# Mutating a nanobody against copper resistance protein CopC

Target, CopC from a Chthoniobacterales bacterium: MSHLSALAAALTLLALQTSALAHSTLDRSEPKDGAILKELPNEIRIWFTEPIKVGLSTVEARNEAGHQIDRQDLRADKKEPVLVSLSLLPNLGVGTYRVSWTAVAQDMHVSKGSYSFRITP

Starting nanobody, numbered sequentially along the chain: DVQLVESGGGLVQPGGSLRLSCAASGRAFSNYPMGWFRQAPGKEREFVVAISWNGSTSDAVSLEGRFTISRDNAKNTVYLQINSLRPEDTAVYYCASFGPTNTITSDGRIIPQYWGQGTLVTVSS

Here is the predicted structure of the unmutated complex.
């Protein structure tokens, strides 16, 4: 009785986890949303909730004037499938920077989002 | 105007390899993501692999890395290398371009803007 009950509960939990349609969304980033920095970052790192298709996804960083300040080299980490990186141009000035992303999950679902960080004197 | 033309399909034995080519017009190729999809008899068309304009690739996890996409921007050509072919890989293979504007279905999935006519790959013993 207890073995069958425990097995049924485990199968139920597994089914709930596997049946959810997953969009891959922002889990965390470096710099984080709202970060205030004095040192210029040389790249953006984003951990998504699930791996994304970098061949179909975009991540862009723009300054306050709307100019793109990344190197357009979005890449997935070989050891952490949920981690992507994007290099930044070296001469970032003081100001607010906006990171915008469009993530394509493994099942082709699309999600979008943005966040910002600031560089201060 | 916009053309994608696949070639290289045919009959192959299980365990074999095959290389497909896709010649694209500049409007379909440009700086857009390119991809391969396939449709087996009685099934819906499914994603196989994609490549960004700068060479980043993504494949369907279920295909276990047996499918490799590449692009030659000087020739406006996309390739699909298929290794360790299995009978379940039998399908019409379509080259696709995602274009400047992604088409998104009502349930939130991305699909290509432009499609080729397809090339048949048959895997039989």
């Amino acid at each position: 009785m207890s073995h069958l009950s425990a097995l049924a509960a485990a199968l139920t939990l597994l089914a709930l986890q596997t049946s959810a349609l997953a969009h891959s969304t922002l889990d965390r980033s470096e710099p984080k949303d709202g970060a205030i920095l004095k040192e210029l970052p040389n790249e953006i790192r984003i951990w998504f909730t699930e791996p994304i298709k970098v061949g179909l996804s975009t991540v862009e960083a723009r300054n306050e004037a709307g100019h793109q300040i990344d190197r357009q080299d979005l890449r997935a980490d070989k050891k952490e499938p949920v981690l992507v990186s994007l290099s930044l141009l070296p001469n970032l000035g003081v100001g607010t920077y906006r990171v915008s992303w469009t993530a394509v999950a493994q099942d082709m679902h699309v999600s979008k989002g943005s966040y910002s960080f600031r560089i201060t004197p | 105007d916009v053309q994608l033309v696949e070639s290289g399909g045919g009959l192959v034995q299980p365990g074999g390899s095959l290389r497909l080519s896709c010649a694209a017009s500049g409007r379909a190729f440009s700086n857009y993501p390119m991809g391969w999809f396939r449709q087996a008899p009685g099934k819906e068309r499914e994603f196989v692999v994609a490549i960004s304009w700068n060479g980043s690739t993504s494949d369907a996890v279920s295909l276990e890395g047996r499918f490799t996409i590449s692009r030659d921007n000087a020739k406006n050509t996309v390739y699909l290398q298929i290794n360790s072919l299995r009978p379940e890989d039998t399908a019409v293979y379509y080259c696709a371009s995602f274009g400047p504007t992604n088409t998104i279905t009502s349930d939130g999935r991305i699909i290509p803007q432009y499609w080729g006519q397809g090339t048949l790959v048959t895997v039989s013993s």

Nothing was tested at the bench; all structures and effects on binding are computed predictions.

## Trial 1: Ser56→Ala

Ser56→Ala, in the nanobody's CDR2, gave what was expected to be a stronger binder. The serine had hydrogen-bonded to the backbone of target Leu74, whereas alanine rested against target Val54. A small nonpolar contact may have been worth more than an exposed hydrogen bond, for which water competes. This variant became the parent for subsequent mutations.

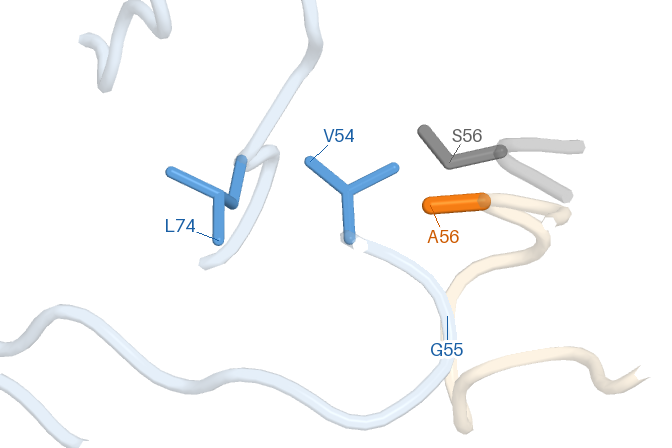
Ser56→Ala beside target Val54, Gly55 and Leu74, with the old side chain gray, the new one orange and target residues blue. Each close-up shows one of several predicted models, with close polar atoms joined by dashes; the text follows the consensus of the predictions, so the two can differ.

## Trial 2: Phe98→Asp

With Phe98→Asp in CDR3, the nanobody was expected to be a far weaker binder. The phenyl ring had lain against target Leu56, and the aspartate variant could not be placed reliably on the target. A carboxylate is costly to strip of water and probably made a poor partner for leucine. Phe98 stayed.

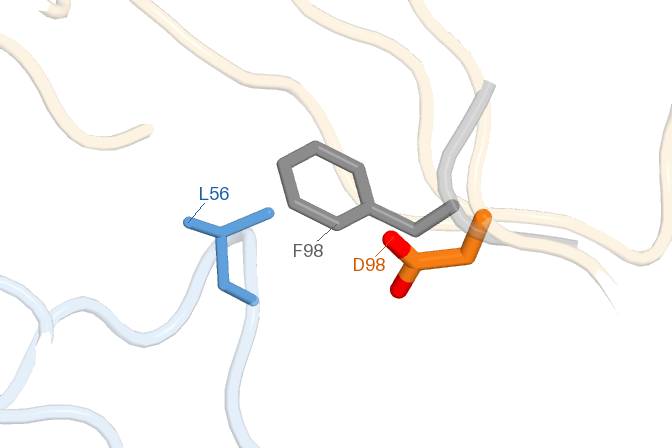
Phe98→Asp near target Leu56, with the variant superimposed on the parent's pose.

## Trial 3: Asn102→Tyr

The CDR3 mutation Asn102→Tyr left expected binding about the same. Asparagine had no consistent contact with CopC. Tyrosine formed a hydrogen bond to the backbone of target Leu56, and the nanobody's Ile110 also came to touch that leucine. These added contacts brought no clear benefit, and the parent was retained.

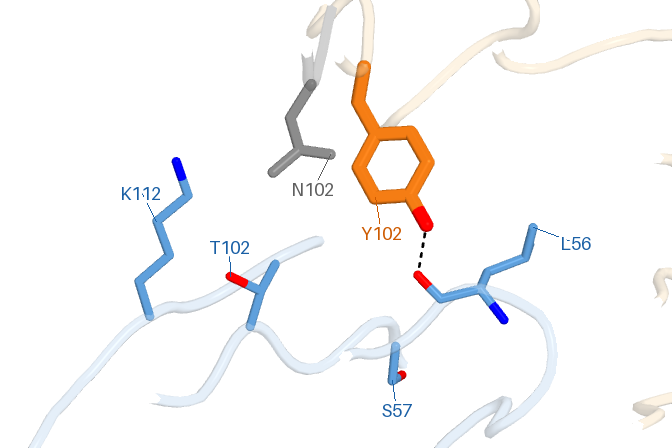
Asn102→Tyr with target Leu56, Ser57, Thr102 and Lys112.

## Trial 4: Phe98→Ile

A weaker binder was expected from Phe98→Ile in CDR3. Isoleucine still met target Leu56, but the contacts around it shifted. Framework residues Phe37 and Phe47 picked up target Met108 and Leu56, respectively, and the backbone of nanobody Asp59 bonded to target Lys53. Meanwhile, CDR2 lost the backbone hydrogen bond from Ser52 to target Gly55 and the contact of Ala56 with target Val54. A branched side chain may have seated the nanobody differently from a flat ring. The mutation was dropped.

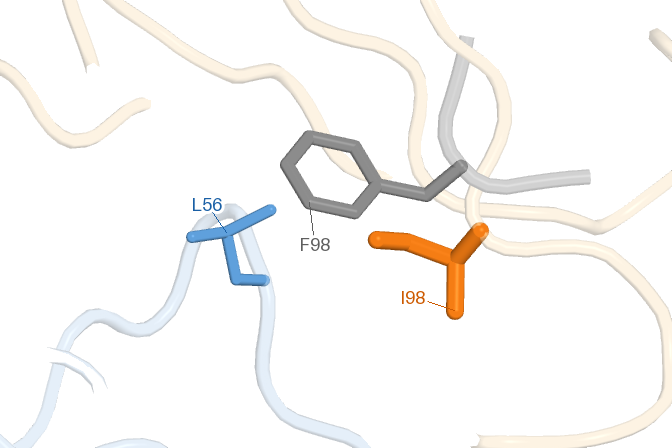
Phe98→Ile next to target Leu56.

## Trial 5: Arg109→Asp

Arg109→Asp, also in CDR3, was expected to make a much weaker binder. Arginine had lain along target Met108 and His109. Aspartate kept the methionine contact and hydrogen-bonded to the histidine, but the nanobody's Ser52 bond to target Gly55 and Ala56 contact with target Val54 disappeared. The short acidic side chain probably covered less surface and may have been repelled by target Asp107. Arginine was kept.

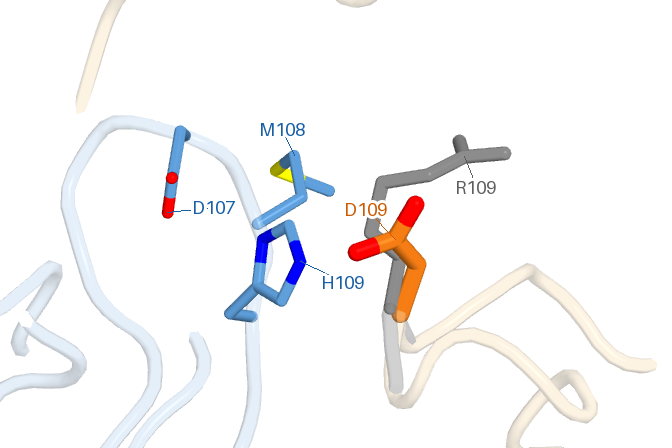
Arg109→Asp with target Asp107, Met108 and His109.

## Trial 6: Ala56→Ile

After Ala56→Ile in CDR2, the design was expected to be neither a stronger nor a weaker binder. Isoleucine touched target Val54, as alanine had. Nanobody Phe47 gained a contact with target Leu56, while Ser52 lost its backbone bond to target Gly55. The extra bulk appeared to be tolerated without being useful, so alanine remained.

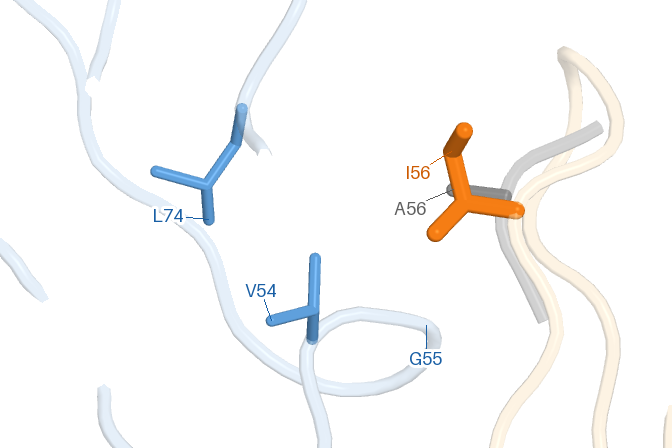
Ala56→Ile alongside target Val54, Gly55 and Leu74.

## Trial 7: Ile51→Tyr

The CDR2 variant Ile51→Tyr was expected to be a weaker binder. Isoleucine had only grazed target Gly55, and tyrosine made no lasting contact, although nanobody Phe37 and Phe47 reached target Met108 and Leu56, respectively. These changes did little to explain the result. This position commonly faces into a nanobody's core, so the larger ring may have disturbed the support beneath CDR2. The parent stood.

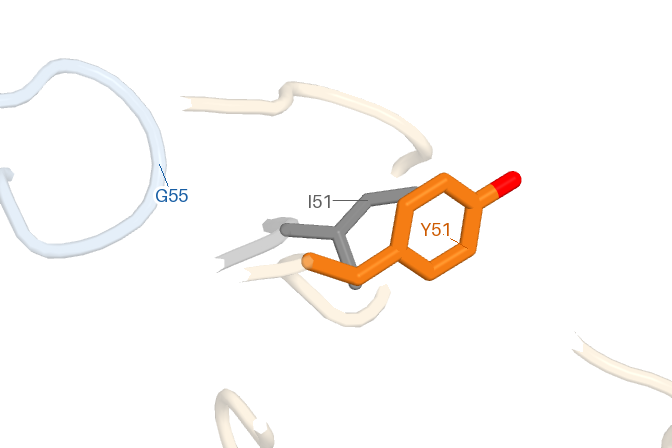
Ile51→Tyr near target Gly55.

## Trial 8: Ile110→Leu

Ile110→Leu in CDR3 produced a design expected to be a stronger binder. Isoleucine had contacted target Val104, Met108 and Val110. Leucine kept the Val104 contact and the backbone hydrogen bond to Met108, but exchanged the other side-chain contacts for target Leu56. Moving the branch one carbon farther from the backbone probably improved the fit to this hydrophobic patch. The variant became the parent.

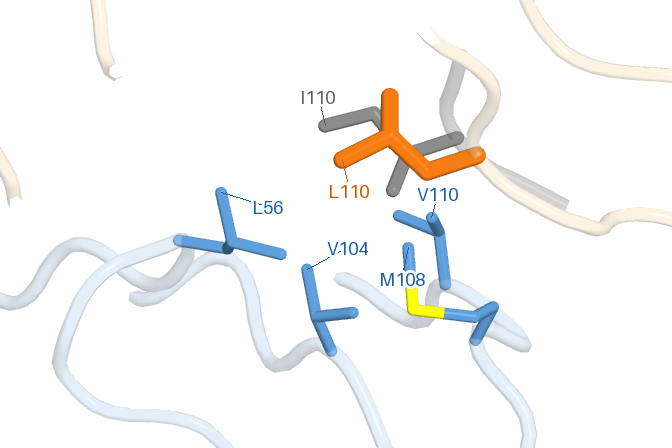
Ile110→Leu among target Leu56, Val104, Met108 and Val110.

## Trial 9: Ser58→Trp

For Ser58→Trp in CDR2, the expectation was a far weaker binder. Serine had sat against target Lys53 and hydrogen-bonded to the backbone of target Val54 and Gly55. With tryptophan, no dependable binding arrangement emerged. The indole was probably too large for so close an approach, and it could not reproduce the hydroxyl's bonding. Serine was retained.

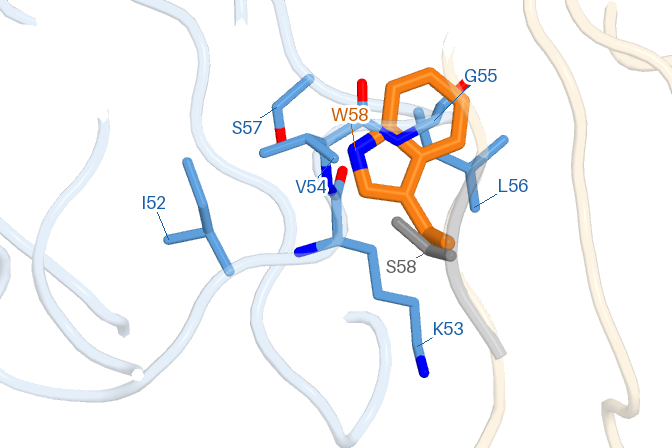
Ser58→Trp overlaid on the parent's pose, with target Ile52, Lys53, Val54, Gly55, Leu56 and Ser57.

## Trial 10: Tyr32→Asn

In CDR1, Tyr32→Asn yielded an expected stronger binder. Neither side chain made a persistent contact with CopC, so the interface offered no explanation. An indirect effect on the nanobody's loop shape was possible. The mutation was carried forward.

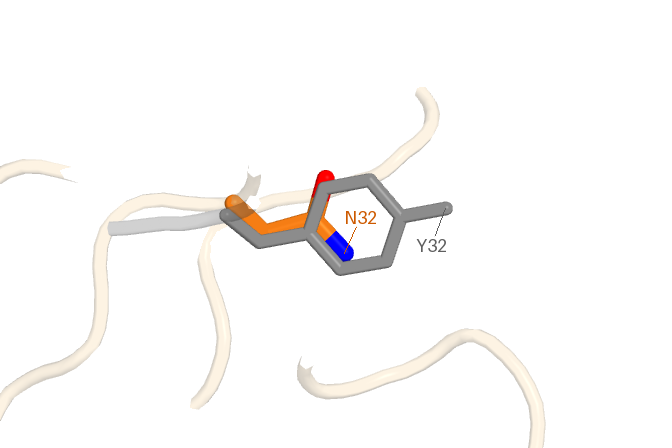
Tyr32→Asn, with no target residue close enough to be drawn.

## Trial 11: Ile104→Thr

Expected binding was essentially unchanged by Ile104→Thr in CDR3. Isoleucine had leaned on target Val110, which the smaller, more polar threonine only brushed. Nanobody Leu110 gained a contact with target Met108, and Arg109 lost a hydrogen bond to the backbone of target Asp107. The isoleucine's contact seemed dispensable, but the parent was left as it was.

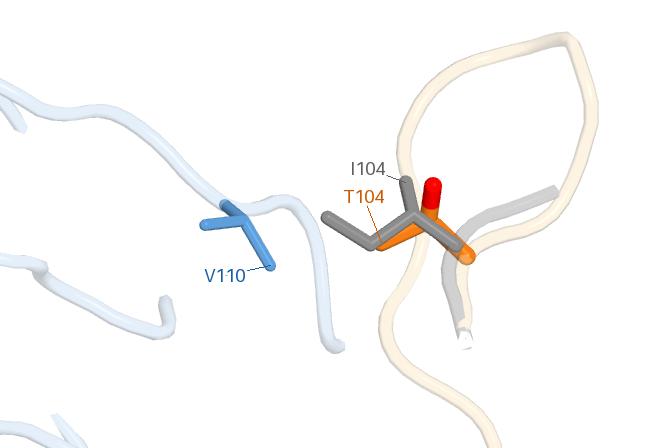
Ile104→Thr beside target Val110.

## Trial 12: Ile51→Pro

Ile51→Pro in CDR2 was expected to leave the nanobody a much weaker binder. Both residues just skimmed target Gly55, but with proline the neighboring Ser52 lost its backbone bond and packing with that glycine, and Ala56 lost touch with target Val54. Nanobody Phe47 gained contacts with target Leu56 and Met108. Proline restricts the backbone and lacks an amide hydrogen, so it probably distorted the start of CDR2. As with tyrosine, the cost seemed to lie in the nanobody's own structure, and isoleucine stayed.

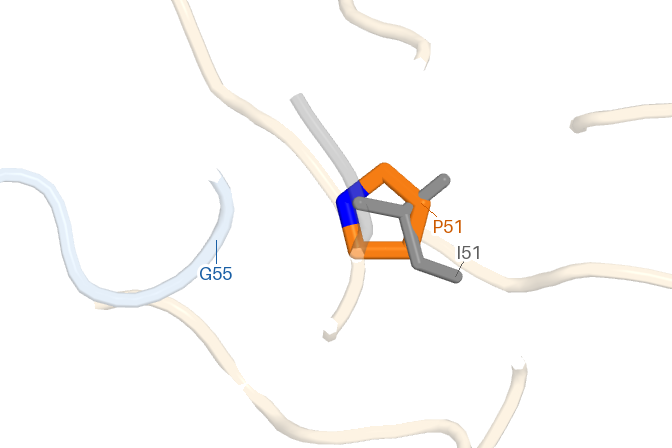
Ile51→Pro next to target Gly55.

## Trial 13: Arg109→Lys

The CDR3 variant Arg109→Lys was expected to be about as strong a binder as the parent. In this parent, arginine formed a salt bridge with target Asp107 and a hydrogen bond to its backbone. Lysine lost both but still lay along target Met108 and His109. Taken with the aspartate trial, this suggested that length and a compatible charge mattered more than the salt bridge itself. Lysine was not adopted.

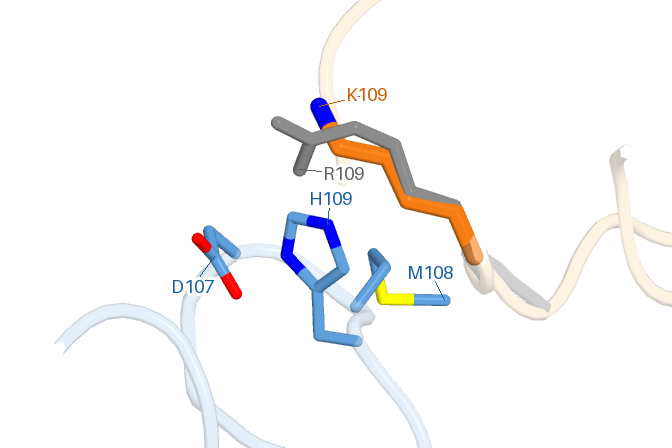
Arg109→Lys beside target Asp107, Met108 and His109.

## Trial 14: Trp53→Lys

A stronger binder was expected when Trp53→Lys was made in CDR2. Tryptophan had rested on target Gln72. Lysine found no regular partner, and nanobody Asn54 also lost its hydrogen bond to the Gln72 backbone. The contacts therefore did not account for the gain, though they suggested that the nanobody could do without Gln72. This design became the parent.

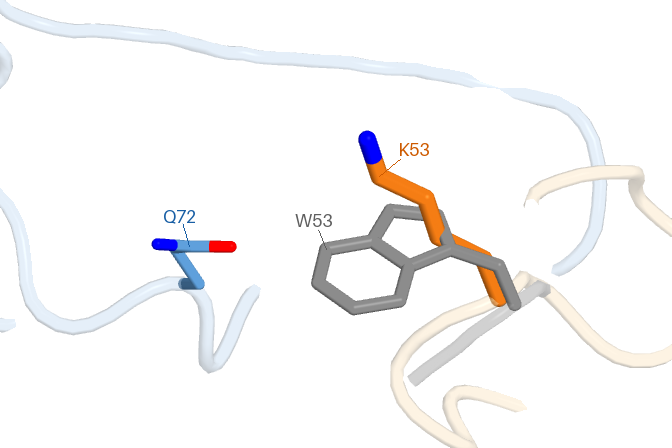
Trp53→Lys near target Gln72.

## Trial 15: Phe98→Val

With Phe98→Val in CDR3, the design was expected to be a weaker binder. Phenylalanine now spanned target Leu56 and Met108, whereas valine scarcely reached Leu56. Nanobody Phe47 gained contacts with both, and Phe37 with Met108, apparently without compensating. Valine and isoleucine each cost less than aspartate, suggesting that nonpolar character helped but could not replace the ring's size and shape. Phenylalanine was kept.

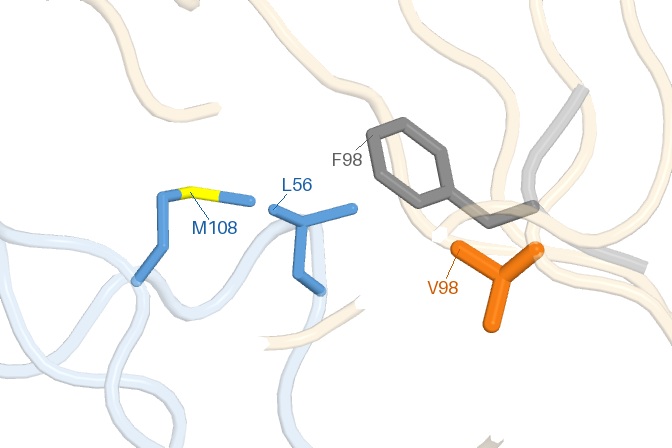
Phe98→Val with target Leu56 and Met108.

## Trial 16: Leu110→Phe

Leu110→Phe in CDR3 gave a binder of comparable expected strength. Phenylalanine preserved leucine's contacts with target Leu56 and Val104 and its backbone bond to target Met108, and also reached target Val110. The patch evidently had room for a ring but offered little reward for it. Leucine remained.

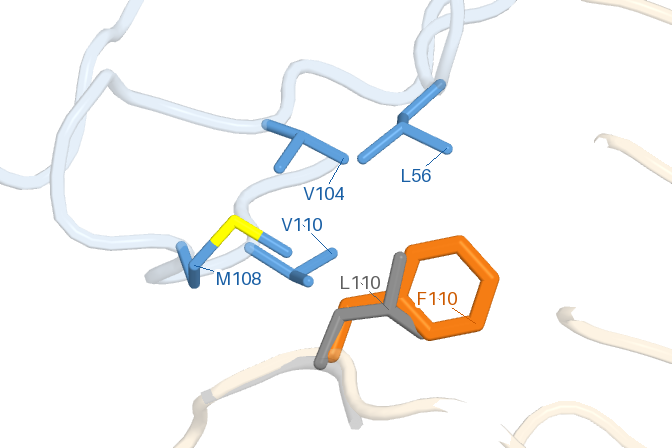
Leu110→Phe among target Leu56, Val104, Met108 and Val110.

## The final design

The best design, from trial 14, carried Tyr32→Asn + Trp53→Lys + Ser56→Ala + Ile110→Leu. It was expected to be a far stronger binder than the starting nanobody, and its interface was modelled with confidence.

Final sequence: DVQLVESGGGLVQPGGSLRLSCAASGRAFSNNPMGWFRQAPGKEREFVVAISKNGATSDAVSLEGRFTISRDNAKNTVYLQINSLRPEDTAVYYCASFGPTNTITSDGRLIPQYWGQGTLVTVSS

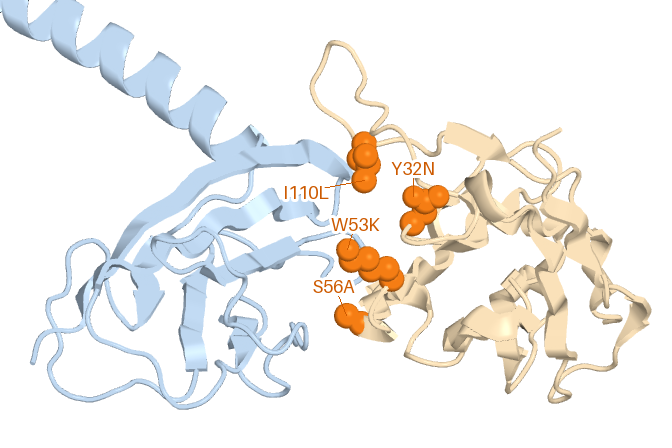
The whole final complex, with CopC pale blue, the nanobody pale orange and side chains that differ from the start as orange spheres.

## What CopC wants from a binder

The predictions favored hydrophobic cover for target Leu56, Val104 and Met108. Nanobody position 98 did best with phenylalanine, and position 110 with leucine or phenylalanine, while Ala50 also met target Leu56. CDR3 lay along the target's strand through backbone hydrogen bonds, from nanobody Asp107, Gly108 and Leu110 to target His109, Val110 and Met108, respectively. A long, positively charged side chain at nanobody position 109 suited the surface of target Met108 and His109.

At the target's Lys53–Gly55 loop, the predictions favored a close approach by CDR2. Nanobody Ser52 and Ser58 bonded to the loop's backbone, alanine or isoleucine at position 56 met target Val54, and framework Phe47 touched target Lys53. Asn32 and Lys53 in the nanobody were also preferred, for reasons the contacts left unclear.

The changes to avoid, according to the predictions, were aspartate at nanobody position 98 or 109, smaller aliphatic residues in place of Phe98, tryptophan's bulk at 58, and tyrosine or proline in place of Ile51. Added contacts alone were a poor guide to predicted binding.